The starting design is a nanobody that sits against a lipoprotein from Pseudomonadaceae, meeting it mainly through the CDR2 loop. The structures here are all modeled, so every effect on binding is a prediction, not a measurement.

Target sequence: MKELPELGDNTVVRLSRQGGVAAMPGLTRPREIEFAQCDPRQRTQICLLLSDCMPLAADTNNAGRGDERFYQIELNYRIEDREEKQILKVPEHSAPSELVRLWDKGEVP

Starting nanobody: QLQLVESGGGLVQAGGSMRLSCAASRNIATDTMGWHRQAPGKQRELVAKIGGVLKERADSVKGRFTISRDNTKNTVYLQMNSLKVEDTAVYYCAAGKTWEEWDYWGQGTQVTVSS

In silico complex, binder last:
């Protein structure tokens, strides 16, 4: 089980919902969280959600099969001046309610 | 009911900056707020939107425009930097319950960017 990396001020999280049998215009544009603009409580809640999503992320081979929609979470962060990127794909049927609420409303607990 | 009133538009030279404001008649902390624009002869297009911790911007304004919200003043802002002639349009403030649905619109404010 992989652990969430340490996410600092330069972190940008890009959330999108992809896949499915019908594309809808405007639904593929990523929605971004800039950690620099989040307070400590928001950062904590986002990190807790991301940690919950880590074990739920489908194997890339399995997630790319069929017409199931999924949430893609792109983590862009910096460790010791190196830019890093990690992508999580969470099938819609497995998505925690907090992920769905974040997508729909931008709200964190 | 929600009323939205835009302000801050006008004439600006290319390369300049301008800040639009949208005053809301009630608390908007839980609303999705957005800025759209419509140039003559073009379809209305999203410029930027904000809901909770999430932000979205059109590719054409990325790096130049920033949406922000001050919930204590019930006001949404659009900071526009490095303005280009193609940014000339009527800019509309909008509010909705969901990310893709806009229930309330302002009257719009004209932004004209001269070369």
């Amino acid at each position: 089980m992989k652990e969430l990396p340490e996410l600092g001020d330069n972190t940008v999280v890009r959330l999108s919902r992809q896949g499915g049998v019908a594309a809808m215009p405007g639904l593929t544009r990523p929605r971004e969280i800039e950690f620099a603009q989040c307070d400590p409580r928001q950062r904590t809640q986002i990190c807790l959600l991301l940690s919950d999503c880590m074990p739920l992320a489908a194997d890339t081979n399995n997630a790319g099969r069929g017409d199931e929609r999924f949430y893609q979470i792109e983590l862009n962060y910096r460790i010791e001046d190196r830019e890093e990127k990690q992508i999580l794909k969470v099938p819609e049927h497995s998505a925690p309610s907090e992920l769905v609420r974040l997508w729909d409303k931008g709200e964190v607990p | 009911q929600l009323q939205l009133v835009e302000s801050g538009g006008g004439l600006v030279q290319a390369g300049g900056s301008m800040r639009l404001s949208c005053a809301a008649s009630r608390n908007i902390a839980t609303d999705t707020m957005g800025w759209h624009r419509q140039a003559p002869g073009k379809q209305r297009e999203l410029v930027a939107k904000i809901g909770g911790v999430l932000k979205e911007r059109a590719d054409s304004v990325k790096g130049r425009f920033t949406i922000s919200r001050d919930n204590t003043k019930n006001t949404v802002y659009l900071q526009m930097n490095s303005l280009k002639v193609e940014d000339t349009a009527v800019y509309y403030c909008a509010a909705g319950k969901t990310w893709e649905e806009w229930d309330y619109w302002g009257q719009g404010t004209q932004v004209t960017v001269s070369s």

Residues are numbered sequentially along each chain, not by an antibody scheme. In CDR2, V53 and L54 rest on a largely nonpolar patch between a target strand and its neighboring helices. The nanobody's K55 pairs with the backbone of that strand, and its E56 reaches target R29. From CDR3, W99 and E100 meet target R31, while K97 hydrogen-bonds with target K105. Each candidate is made from the running best and compared with it, beginning with this design.

## Proline at 51

The nanobody's G51, in CDR2, only grazes target K105 and G106. What does G51P do?

It is predicted to impair binding severely, and the model cannot place this candidate reliably on the target. Proline restricts the backbone and removes an amide hydrogen, so it may distort the start of the loop.

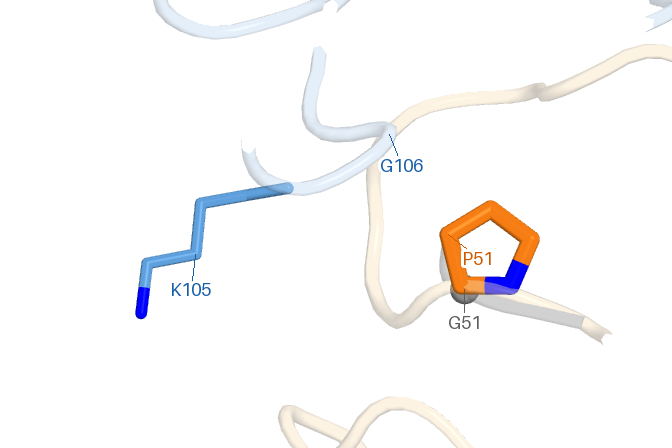
G51P laid onto the earlier design's pose near target K105 and G106, with the old residue gray, the new one orange and target residues blue. Here and below, any dashes link polar atoms that lie close in one sampled model; a bond that most other predictions lack is treated as absent in the text.

## Lysine at 56

In CDR2, E56 lies against target R29 and forms a salt bridge with it. How does reversing the charge with E56K play out?

The mutation is predicted to impair binding greatly. Lysine still rests on R29, and the nanobody's K55 gains packing against target Q37. But two positive charges now sit close together, and their repulsion is the likely cost.

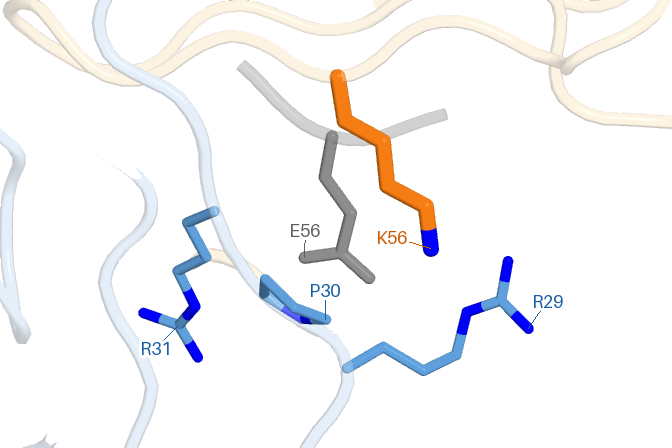
E56K beside target R29, P30 and R31.

## Threonine at 52

G52, another CDR2 glycine, brushes target K105 and G106. What follows when G52T gives it a side chain?

This candidate is predicted to impair binding. Threonine hydrogen-bonds to the backbone of target G106, while the nanobody's L54 loses contact with target W103. A side chain that branches so near the backbone may fit the loop awkwardly.

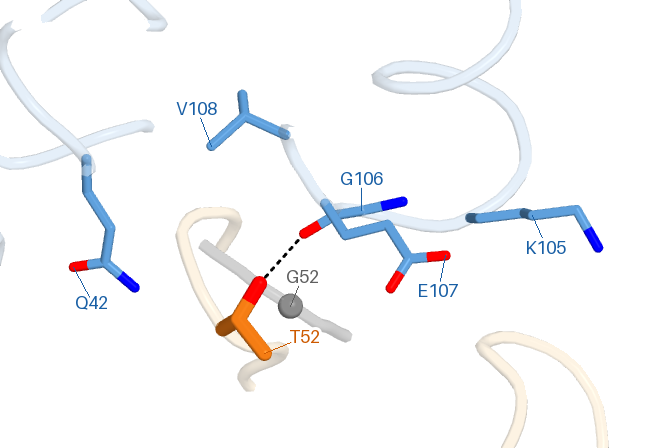
G52T with target Q42 and the stretch from K105 to V108.

## Glutamine at 53

The nanobody's V53 nestles against target I33 and Q42 and shares a backbone hydrogen bond with target G106. How does the polar mutation V53Q fare?

Binding is predicted to be badly impaired. No dependable pose emerges, so new contacts cannot be read. Glutamine's longer, polar side chain probably suits the surface around I33 less well than compact valine.

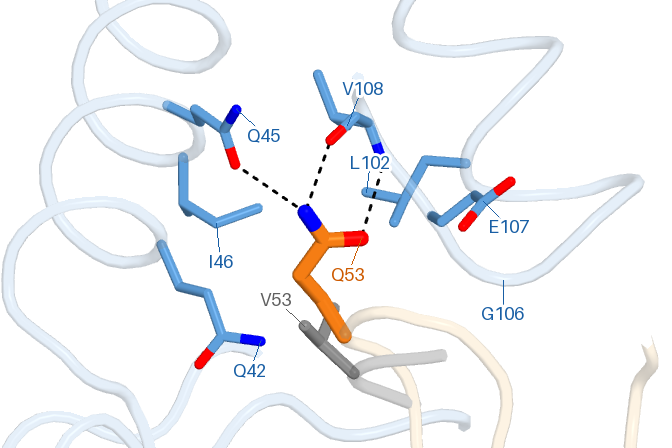
V53Q among target residues including Q42, I46, L102 and V108.

## Aspartate at 52

Back at the nanobody's G52, with its faint contact to target K105 and G106, what does G52D bring?

Predicted binding stays about the same. Aspartate forms a salt bridge with target R41, hydrogen-bonds with Q42, G106 and V108, and leans on E107. These gains may offset the cost of replacing a flexible glycine, as threonine's did not. The nanobody's L54 again leaves target W103, so that loss alone cannot explain the threonine result. Glycine stays.

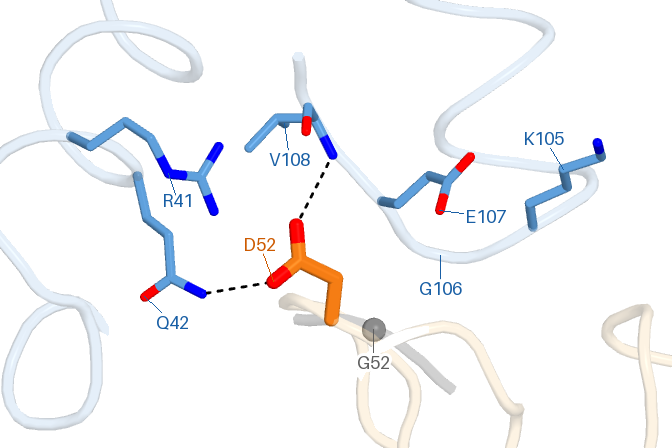
G52D with target R41, Q42 and K105 through V108.

## Phenylalanine at 53

What if the nanobody's V53, set against target I33 and Q42, becomes a larger nonpolar residue through V53F?

The ring is predicted to impair binding sharply, leaving the complex without a trustworthy pose. Taken with the glutamine result, this suggests a snug site where size and shape matter, and being hydrophobic is not enough.

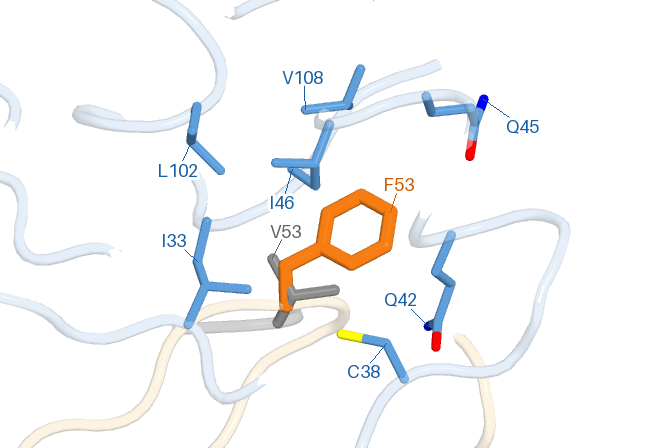
V53F among target residues including I33, C38, Q42 and L102.

## Glutamine at 100

Over in CDR3, E100 makes a salt bridge with target R31. What happens when E100Q removes the charge?

Little changes in predicted binding, and the mutation is not kept. Glutamine holds no lasting contact with the target. The salt bridge seems to contribute little, perhaps because water solvates these charges about as well as they satisfy each other.

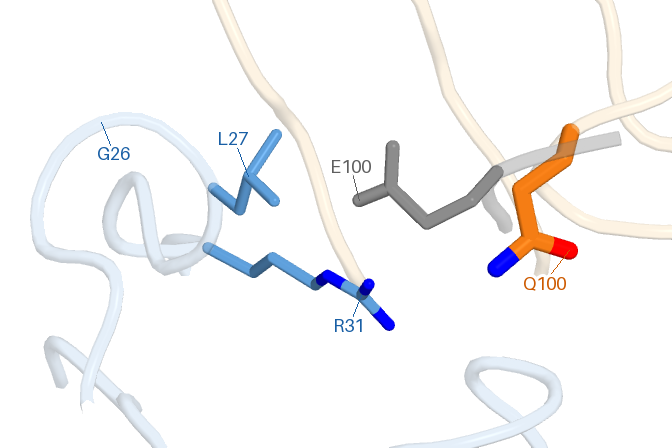
E100Q near target G26, L27 and R31.

## Lysine at 54

L54, in CDR2, is cradled by target R31, I33, L102, W103 and G106. How does the site respond to L54K?

Lysine is predicted to impair binding heavily, and no reliable arrangement of the two proteins is found. In leucine's place, it would bury a positive charge among mostly nonpolar groups and beside an arginine, which is probably costly.

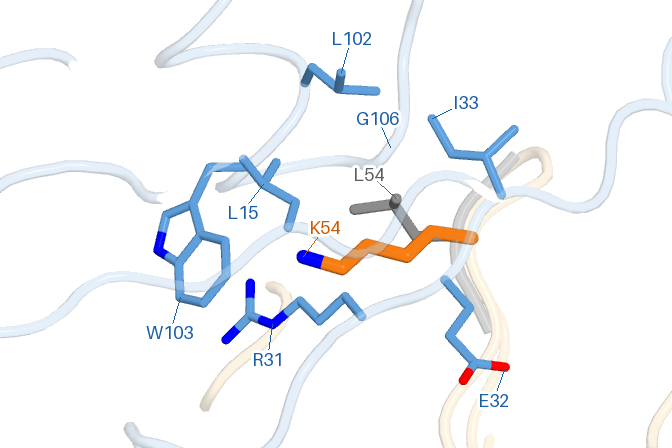
L54K laid onto the earlier design's pose, among target residues including R31, I33, L102 and W103.

## Glycine at 30

In CDR1, T30 makes only glancing contact with target E107. What is the effect of removing its side chain with T30G?

The mutation is predicted to impair binding. Glycine keeps no steady hold on the target. Elsewhere, the nanobody's G52, L54 and W99 gain contacts with target G106, and L54 parts from target W103. These shifts do not clearly explain the result, though a floppier CDR1 might.

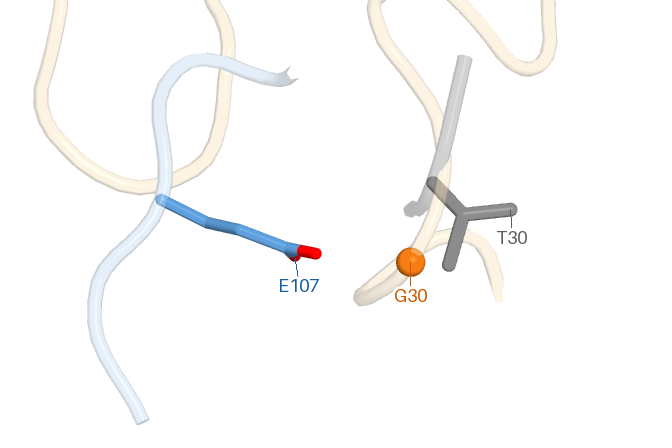
T30G next to target E107.

## Tyrosine at 100

The nanobody's E100 still pairs with target R31. How does an aromatic mutation, E100Y, compare?

Binding is predicted to be essentially unchanged, so the starting design remains the running best. Tyrosine trades the salt bridge for a hydrogen bond to R31. With glutamate, glutamine and tyrosine faring alike, this position appears to carry little of the interface.

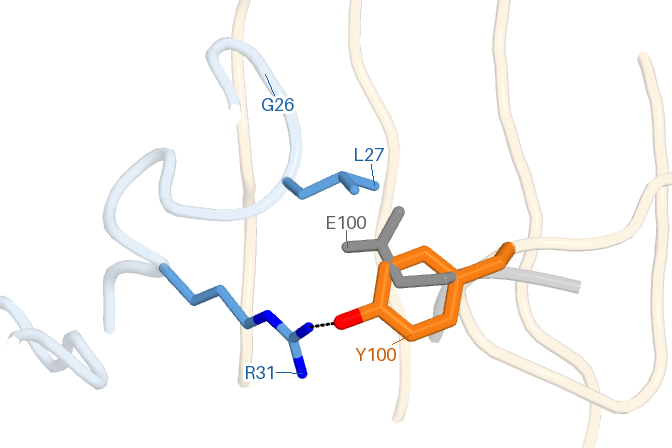
E100Y alongside target G26, L27 and R31.

## Isoleucine at 55

In CDR2, K55 pairs backbone to backbone with target E32 and hydrogen-bonds to target Q37. What comes of K55I?

It is predicted to improve binding, and this candidate becomes the running best. Isoleucine keeps the backbone bond and settles against target E34. The nanobody's R57 gains a salt bridge with E34, and its I67 a backbone hydrogen bond to Q37. A less flexible, nonpolar side chain may steady this stretch along the target strand and help its neighbors engage.

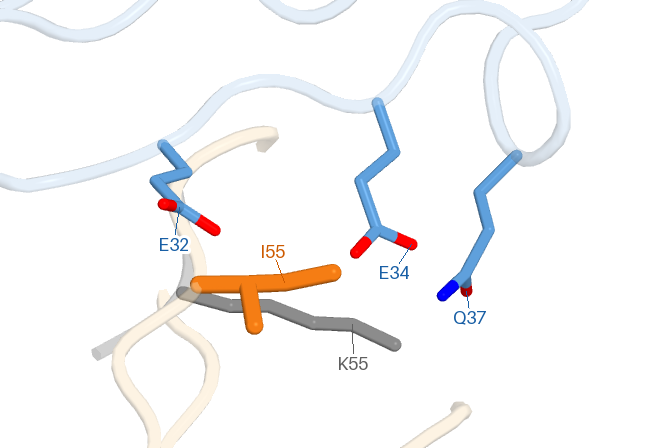
K55I with target E32, E34 and Q37.

## Phenylalanine at 56

With I55 carried forward, the nanobody's E56 still lies along target R29 and pairs with its charge. What does E56F change?

Predicted binding holds about level, and glutamate stays. The ring rests on R29, while the nanobody's L54 loses contact with target L102 and its R57 loses a salt bridge to target E32. Aromatic rings often sit well on arginine, which may make up for the missing charge. That would explain why phenylalanine is tolerated where positive lysine is not.

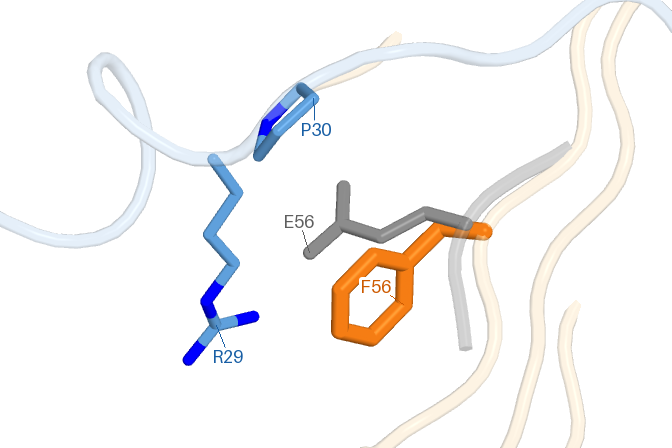
E56F beside target R29 and P30.

## Arginine at 51

The nanobody's G51 still scarcely reaches target K105 and G106. What happens with the long side chain of G51R?

Arginine is predicted to improve binding, so it joins I55 in the running best. It hydrogen-bonds to the backbone of target D104 and lies along K105. Its reach to that backbone probably outweighs some lost packing, as the nanobody's V53 leaves target C38 and Q42 and its L54 leaves target L102.

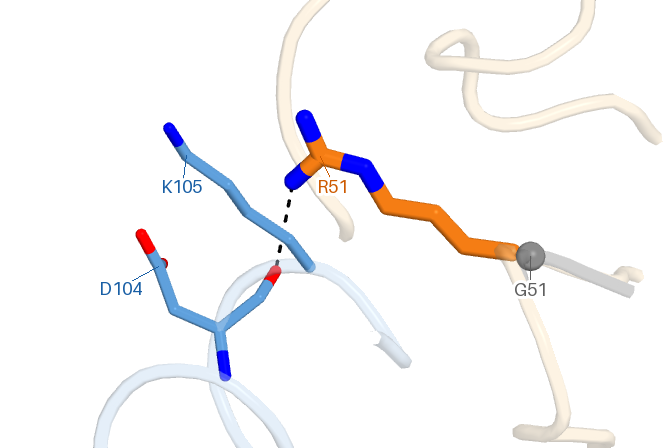
G51R with target D104 and K105.

## Tyrosine at 51

The nanobody's R51 now touches both target K105 and the backbone of target D104. How does R51Y measure up?

Relative to arginine, tyrosine is predicted to impair binding, and R51 stays. The ring still contacts K105, but the hydrogen bond to D104 is gone. That points to the bond, more than bulk alone, as the likely source of arginine's advantage.

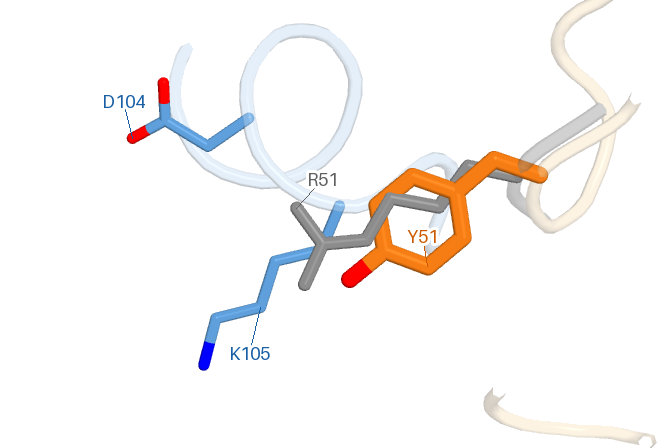
R51Y next to target D104 and K105.

## Glutamate at 103

In CDR3, D103 has no persistent contact with the target. What does lengthening it through D103E do?

The mutation is predicted to leave binding much as it was, and it is not adopted. Glutamate does not engage the target either, so the same charge on a slightly longer arm probably has little to act on.

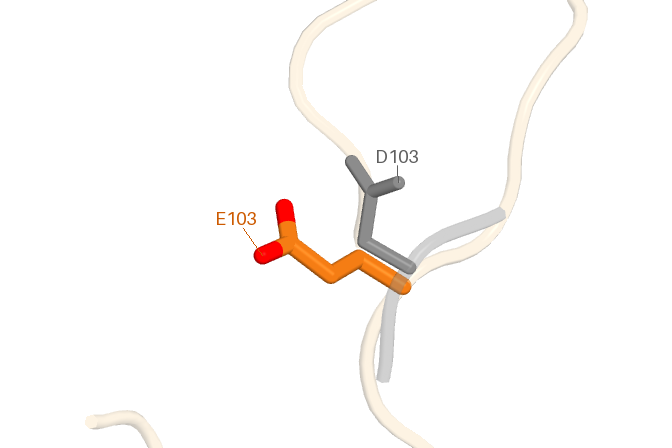
D103E on the nanobody, with no target residue close enough to be drawn.

## Leucine at 55

In the running best, I55's steady contact is its backbone hydrogen bond with target E32. How does swapping in its isomer with I55L turn out?

The two are predicted to bind about equally, so isoleucine stays. Leucine preserves the backbone bond and touches target E34. The position seems to suit an aliphatic side chain wherever it branches.

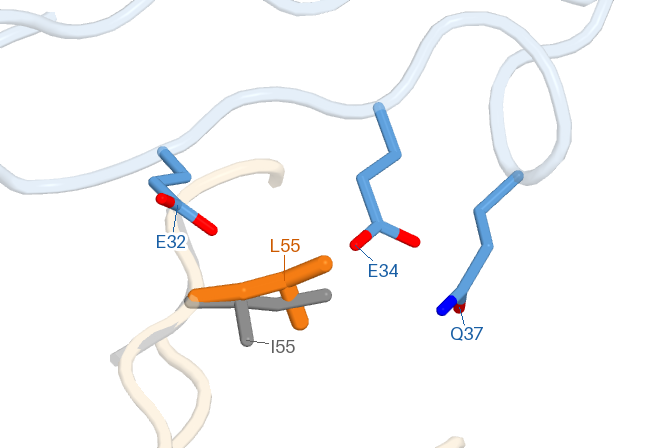
I55L with target E32, E34 and Q37.

## The overall best

The best design carries K55I and G51R. Together they are predicted to improve binding greatly over the start, and the interface is modeled with confidence.

Final nanobody: QLQLVESGGGLVQAGGSMRLSCAASRNIATDTMGWHRQAPGKQRELVAKIRGVLIERADSVKGRFTISRDNTKNTVYLQMNSLKVEDTAVYYCAAGKTWEEWDYWGQGTQVTVSS

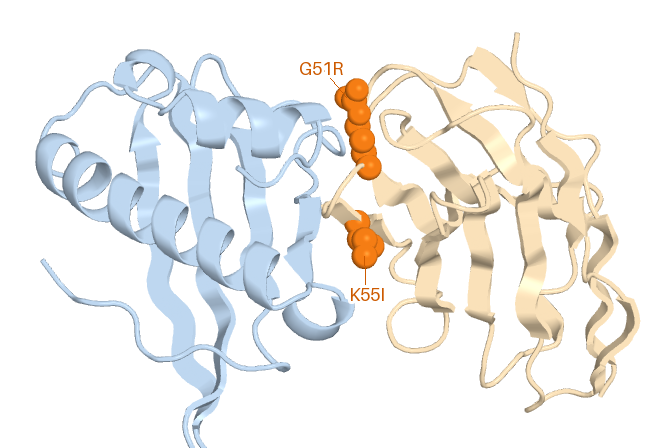
The whole final complex, with the target pale blue, the nanobody pale orange and the side chains from G51R and K55I as orange spheres.

For this target, the predictions favor an interface carried by CDR2. At its center are a compact valine at 53, against target I33 and V108, and a leucine at 54, among target R31, I33, W103 and G106. Position 55 does best with an aliphatic residue whose backbone pairs with target E32, beside the salt bridge from the nanobody's R57 to target E34. Position 51 favors arginine, which reaches the backbone of target D104. Position 56 accepts glutamate or phenylalanine against target R29.

The predictions argue against proline at nanobody position 51, threonine at 52, larger or polar side chains at 53, positive charge at 54 or 56, and glycine at 30. CDR3 positions 100 and 103 tolerate the mutations tried. Extra contacts alone, as with aspartate at 52, need not improve predicted binding: what this target appears to want is a closely fitted nonpolar center with compatible polar groups around it.